Biochemist: The target is a carrier domain-containing protein from Actinomycetes.

Target sequence: MAALSQEEIRRRIGEYIEQQFLGESEVSELTDDTPLLEWSVLTSMNTSLLLSFIRTELGVVVPPTHITGRHFANLAAITDMVYSLAPQPAA

Starting nanobody, numbered sequentially: EVQLVESGGGVVQPGRSLRLSCAASGFTLSNNFMSWVRQAPGKGLEWIGDIDPNGSTVYNPSLKSLVTISRDDSTNTLYLQMNSLRAEDTAIYYCAKLDLSRGYLGMLWGKGTLVTVSS

In silico complex, binder last:
């Protein structure tokens, strides 16, 4: 599994959310600060799918202790959480 | 009404195997991120593993060789298979569903099933 930069993690998660979830919401543009939970962009089902994407495509396991409103509030928060959990690059 | 009901717990001898069930109602289990966790007496919660909507499972590395998570979509039931049980596996075992209600993200827990490993 290749190590991913924080910028690449953000880009991949952001593209996934835009492609898969924004068509069903009133949100037309995704920014780092778009309130994903407050504006109901995330639902129980699509958050479960987002976790699957993070696991399978980014190689990052998000444990239940990190499945919180703080970590999923917006793209920046999700990115920070995923980066903190990602495997560290070999030196 | 969303409910999770764990079953299959009881007293079991060391070295034996046990399969726990989690009957889900009010939602489709295979559309949801589901987890198993446990709590030994006087200890904090310990994550066992999870299964995602695609059926992919991930386990706590310390338990990976001893447990298997599966589900039966036709009965809407989640399973935890545990092998080679030891006294330290004595705990209340819970299944949990990812839950999101209008900006409040967390896990919905069942009531738990007690497993006691005792000679």
């Amino acid at each position: 599994m290749a190590a991913l930069s924080q910028e690449e993690i953000r880009r991949r998660i952001g593209e996934y959310i835009e492609q898969q979830f924004l068509g069903e919401s009133e949100v037309s543009e995704l920014t780092d600060d778009t309130p994903l939970l407050e504006w109901s962009v995330l639902t129980s089902m699509n958050t479960s799918l987002l976790l699957s994407f993070i696991r399978t495509e980014l190689g990052v396991v998000v444990p239940p202790t990190h499945i919180t409103g703080r970590h999923f509030a917006n793209l920046a928060a999700i990115t920070d959480m995923v980066y903190s959990l990602a495997p560290q690059p070999a030196a | 009404e969303v409910q999770l009901v764990e079953s299959g717990g009881g007293v079991v001898q060391p070295g034996r195997s046990l399969r726990l069930s989690c009957a889900a109602s009010g939602f489709t289990l295979s559309n949801n991120f589901m987890s198993w966790v446990r709590q030994a007496p006087g200890k904090g919660l310990e994550w066992i593993g999870d299964i995602d909507p695609n059926g992919s499972t991930v386990y706590n590395p310390s338990l990976k060789s001893l447990v298997t998570i599966s589900r039966d979509d036709s009965t809407n039931t989640l399973y935890l298979q545990m092998n080679s049980l030891r006294a330290e596996d004595t705990a209340i075992y819970y299944c949990a569903k990812l839950d999101l209600s209008r900006g409040y993200l967390g896990m919905l827990w069942g009531k738990g099933t007690l497993v006691t490993v005792s000679s």

Structural biologist: All structures and binding effects here are predictions, not measurements, and may be mistaken.

Biochemist: What does R102K do in the binder's CDR3?

Structural biologist: R102 has no steady contact with the target. The substitution is predicted to be tolerated, without benefit, so the parent stays. Lysine only grazes target L37 and S40, probably too lightly to matter.

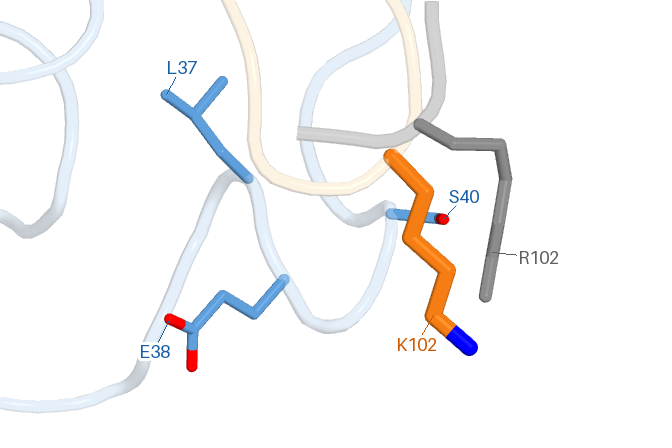
R102K beside target L37, E38 and S40, with the old side chain gray, the new one orange and target residues blue. Only one of the repeated predictions is pictured each time, with dashes for its possible hydrogen bonds; some don't hold up in repeat predictions, and the text doesn't count them.

Biochemist: How about N54S in CDR2 with L98E in CDR3?

Structural biologist: N54 brushes target S52, while L98 rests against target S44, T47 and I67. The pair is predicted to be severely damaging, and no reliable pose emerges. Burying a charge in leucine's place may be responsible, though neither substitution is isolated.

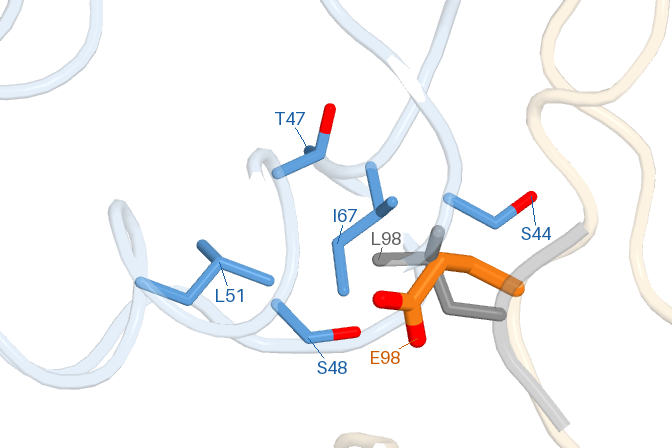
L98E laid onto the parent's pose, with target S44, T47, S48, L51 and I67.

Biochemist: And N31W in CDR1?

Structural biologist: N31 lightly touches target M45 and S48. Predicted binding is essentially unchanged, and asparagine stays. Tryptophan makes the same faint contacts, so its bulk apparently goes unused.

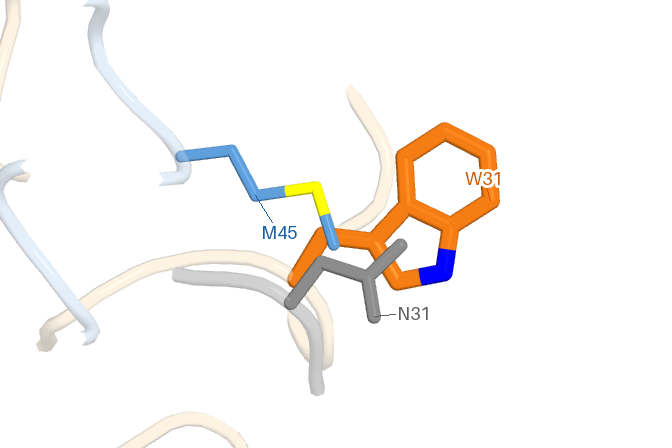
N31W near target M45.

Biochemist: What about P53M with L100N?

Structural biologist: P53 in CDR2 sits against target S48. L100 in CDR3 contacts target L37, L42, T43 and S44, and its backbone hydrogen-bonds to S44. Together the substitutions are expected to hurt. The pose is uncertain, but losing either proline's rigidity or leucine's nonpolar packing could contribute.

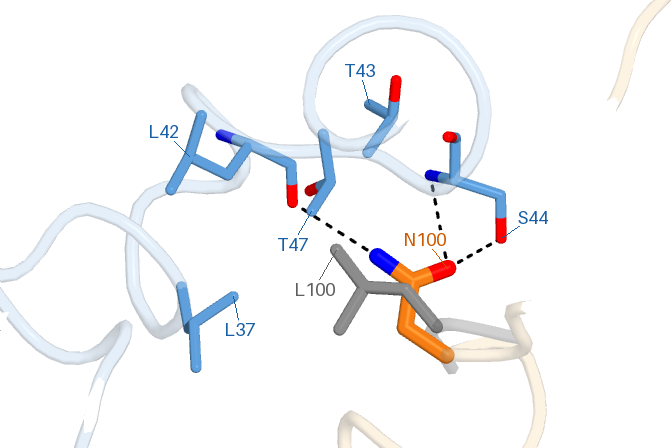
L100N with target L37, L42, T43, S44 and T47.

Biochemist: What happens with L98S and G103E, both in CDR3?

Structural biologist: L98 lies against target S44, T47 and I67, and G103 skims target L37. This design is predicted to impair binding greatly and has no dependable pose. Serine may leave a gap, or glutamate may sit poorly beside the target's leucine.

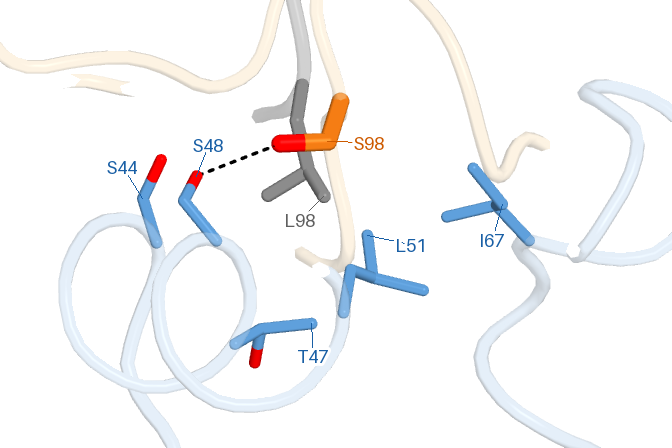
L98S among target S44, T47, S48, L51 and I67.

Biochemist: And G103A alone?

Structural biologist: Replacing that glycine, which just reaches target L37, is predicted to be neutral, so it is not carried forward. Alanine settles against L37, and binder M107 gains contact with target P64, but the extra packing brings no evident benefit.

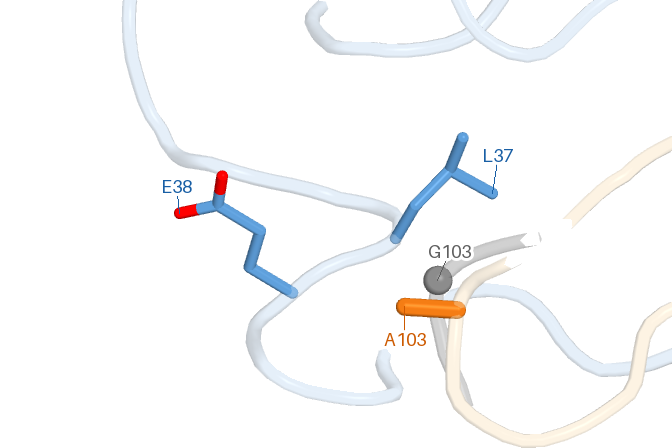
G103A beside target L37 and E38.

Biochemist: How does N32Y with L98H fare?

Structural biologist: N32 in CDR1 grazes target S44 and S48, near L98's contacts with target S44, T47 and I67. The combination is predicted to be damaging, and its placement is unreliable. Every design replacing L98 falls behind, suggesting that leucine suits this spot, although each carries a second substitution.

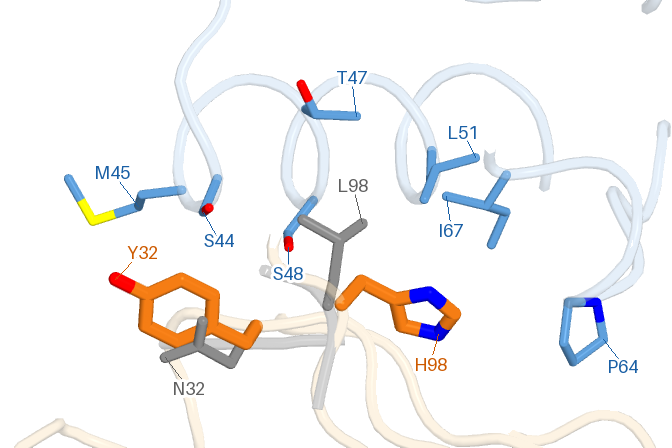
L98H and N32Y with target S44, M45, T47, S48, L51, P64 and I67.

Biochemist: What does D52Y do in CDR2?

Structural biologist: Binder D52 touches target S52 and R55, forming a hydrogen bond with the first and a salt bridge with the second. Tyrosine is predicted to improve binding, and this design becomes the parent. The ring lies against target L51, S52 and R55, while a backbone hydrogen bond to R55 shifts from binder S56 to T57. Broader packing on the helix seems to outweigh the lost salt bridge.

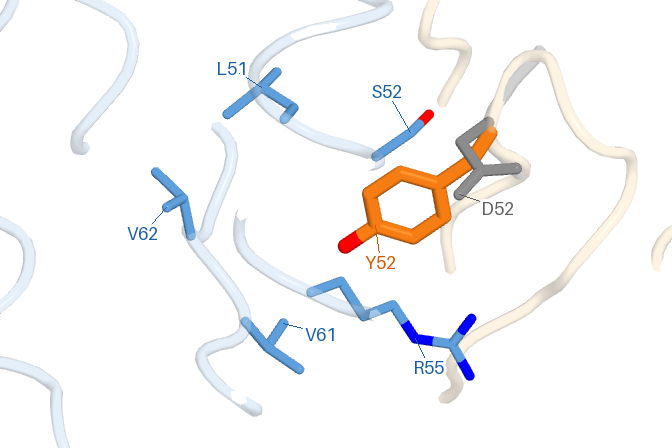
D52Y with target L51, S52, R55, V61 and V62.

Biochemist: And Y52R at the same position?

Structural biologist: This removes the ring covering target L51, S52 and R55, and is expected to hurt badly. There is no trustworthy pose, but arginine plausibly sacrifices aromatic packing while bringing a like charge near R55.

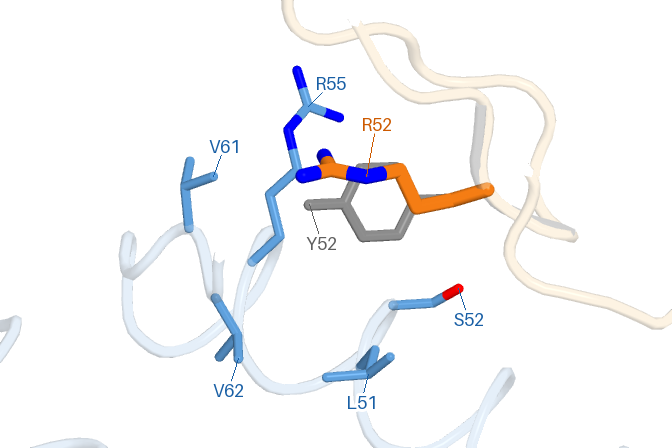
Y52R laid onto the parent's pose, with target L51, S52, R55, V61 and V62.

Biochemist: What about N31F with L100D?

Structural biologist: In this parent, N31 contacts target M45, and L100 meets target L37, L42 and T43 while its backbone bonds to S44. The pair is predicted to impair binding. Phenylalanine keeps the M45 contact, whereas aspartate bonds to the S44 backbone but loses L37, L42 and T43. That lost packing is the likelier cause, despite new contacts from binder L98 to target S48 and binder L105 to target G69.

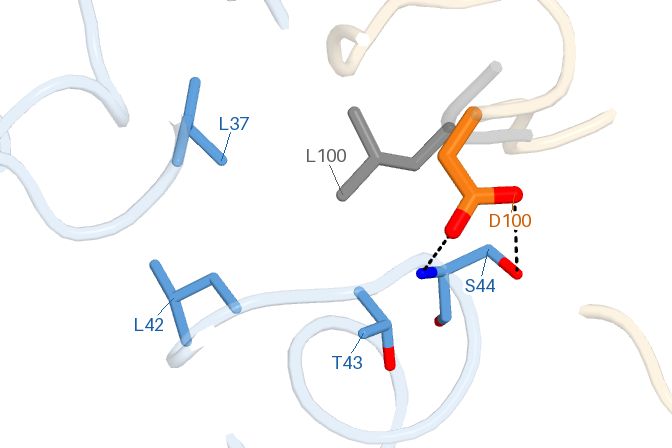
L100D with target L37, L42, T43 and S44.

Biochemist: How does N54D compare?

Structural biologist: N54 now only brushes target T56. The substitution is predicted to be advantageous and joins Y52 in the parent. Aspartate barely reaches target S52 and T56, while binder L98 gains contact with target L51. These contacts explain little, though attraction to the nearby target R55 may contribute.

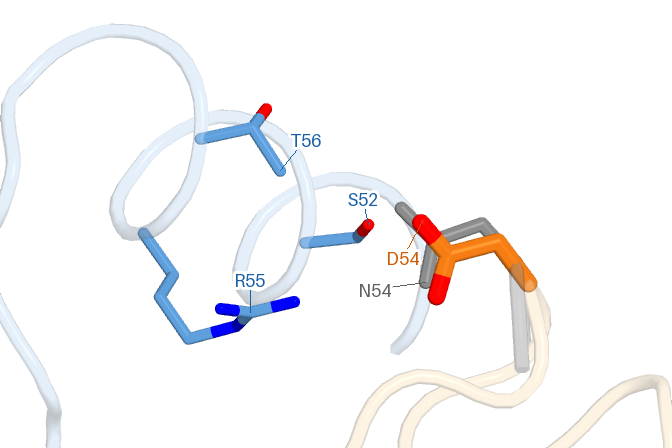
N54D near target S52, R55 and T56.

Biochemist: And S56D with K97T?

Structural biologist: S56 in CDR2 hydrogen-bonds to target R55, and K97 in CDR3 skims target S44. The pair is expected to make little difference, so the parent stands. Binder D56 and D54 both form salt bridges with R55, while T97 has no steady contact. Binder L98 trades target L51 for S48, and binder R102 reaches target E38, but L100 loses its bond to target S44. Gains and losses may cancel.

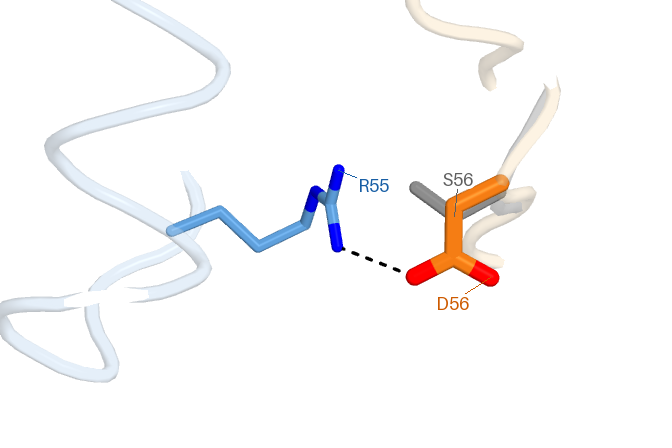
S56D beside target R55.

Biochemist: What happens with N32L and L100V?

Structural biologist: N32 grazes target S44 and S48, while L100 contacts target L37, L42 and T43 and bonds to S44. These substitutions are expected to help, and both enter the parent. L32 and V100 each press against S44, and valine keeps the backbone bond, L42 and T43 but gives up L37. Binder R102 gains a hydrogen bond to the target's E38 backbone, and L98 exchanges target L51 and I67 for S48. A snugger fit around S44 is plausible, but neither substitution can take the credit alone.

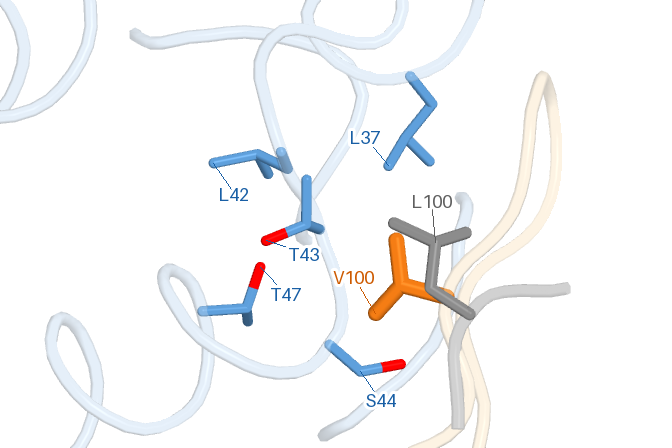
L100V with target L37, L42, T43, S44 and T47.

Biochemist: What does S35A do in CDR1?

Structural biologist: S35 makes glancing contact with target P64. Alanine is predicted to be tolerated, leaving the parent unchanged. It sits more closely against P64, but binder V58 loses contact with target R55, perhaps offsetting that gain.

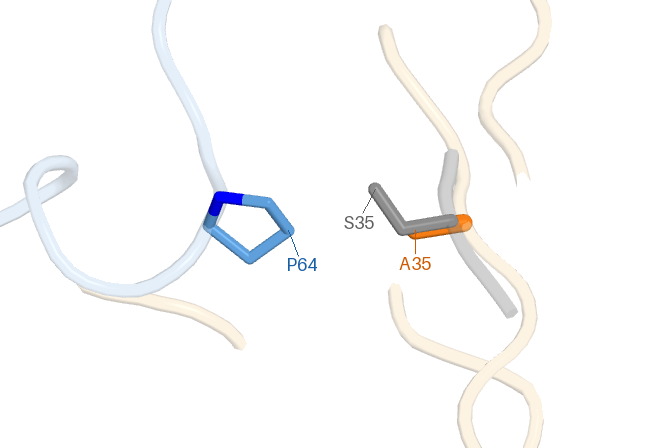
S35A beside target P64.

Biochemist: How about V100Y?

Structural biologist: V100 nestles against target L42, T43 and S44, with its backbone bonded to S44. Tyrosine is predicted to be damaging. It keeps that packing and adds hydrogen bonds to target S40 and the L37 backbone, but the S44 bond disappears, and binder L105 loses target T68. The large ring may push the loop out of position.

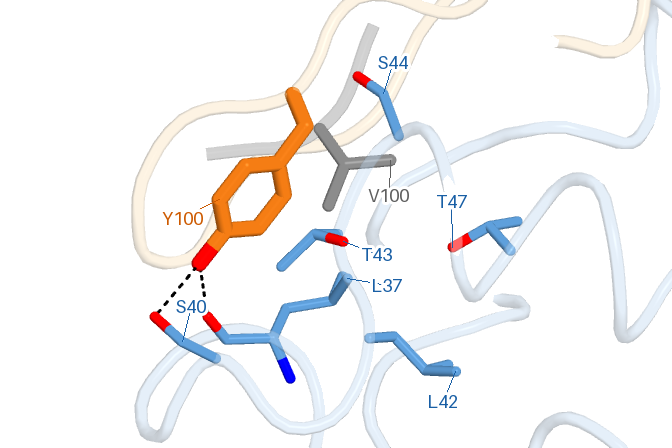
V100Y with target L37, S40, L42, T43, S44 and T47.

Biochemist: And V100T?

Structural biologist: The valine against target L42, T43 and S44 effectively swaps a methyl for a hydroxyl. That is expected to hurt. Threonine adds hydrogen bonding to S44 but loses L42, while binder L98 and L105 pick up target I67 and T47, respectively. Because the two side chains are similar in shape, nonpolar character probably matters here.

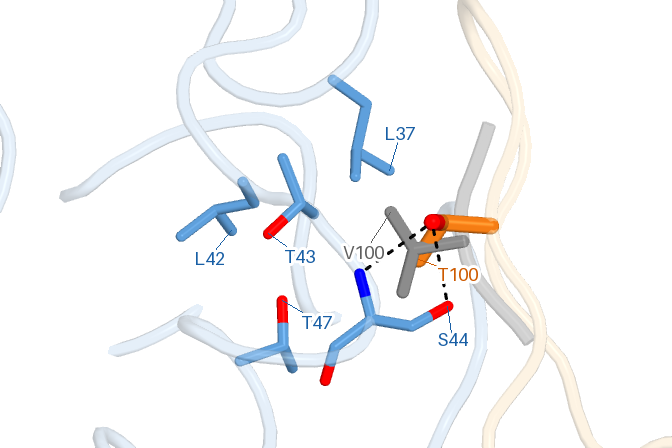
V100T with target L37, L42, T43, S44 and T47.

Biochemist: Which design comes out best overall?

Structural biologist: The one carrying N32L, D52Y, N54D and L100V. It is predicted to bind far better than the start, with a confidently modelled interface.

Its sequence is: EVQLVESGGGVVQPGRSLRLSCAASGFTLSNLFMSWVRQAPGKGLEWIGDIYPDGSTVYNPSLKSLVTISRDDSTNTLYLQMNSLRAEDTAIYYCAKLDVSRGYLGMLWGKGTLVTVSS

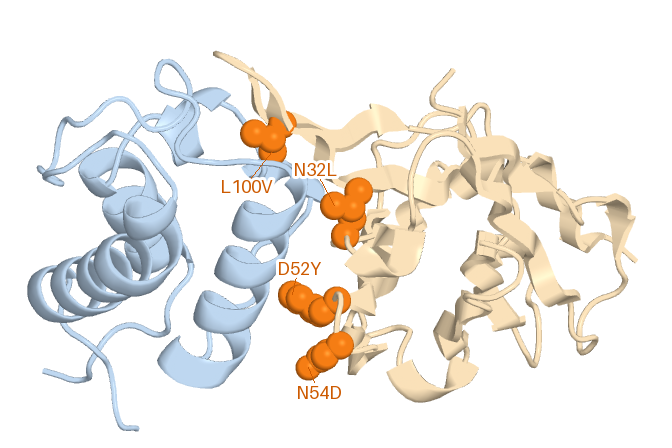
The final complex, with the target pale blue, the binder pale orange and side chains that differ from the start as orange spheres.

Biochemist: So what does this target want from a binder?

Structural biologist: The predictions favor nonpolar packing supported by backbone hydrogen bonds. In CDR2, they prefer tyrosine at 52 against target L51, S52 and R55, with aspartate nearby at 54. Around target L42 to S48, they favor a modest aliphatic side chain at binder 100, with valine there and leucine at 32 supported as a pair. Keeping binder L98 also looks prudent.

Binder F33, W47, V58, L105 and M107 complete the modelled hydrophobic surface over target L51, V61, P64, I67 and F72, although none is varied. The predictions argue against arginine at binder 52, polar or bulky residues at 100, and probably polar or charged residues at 98. Added hydrogen bonds or salt bridges do not by themselves mean better predicted binding.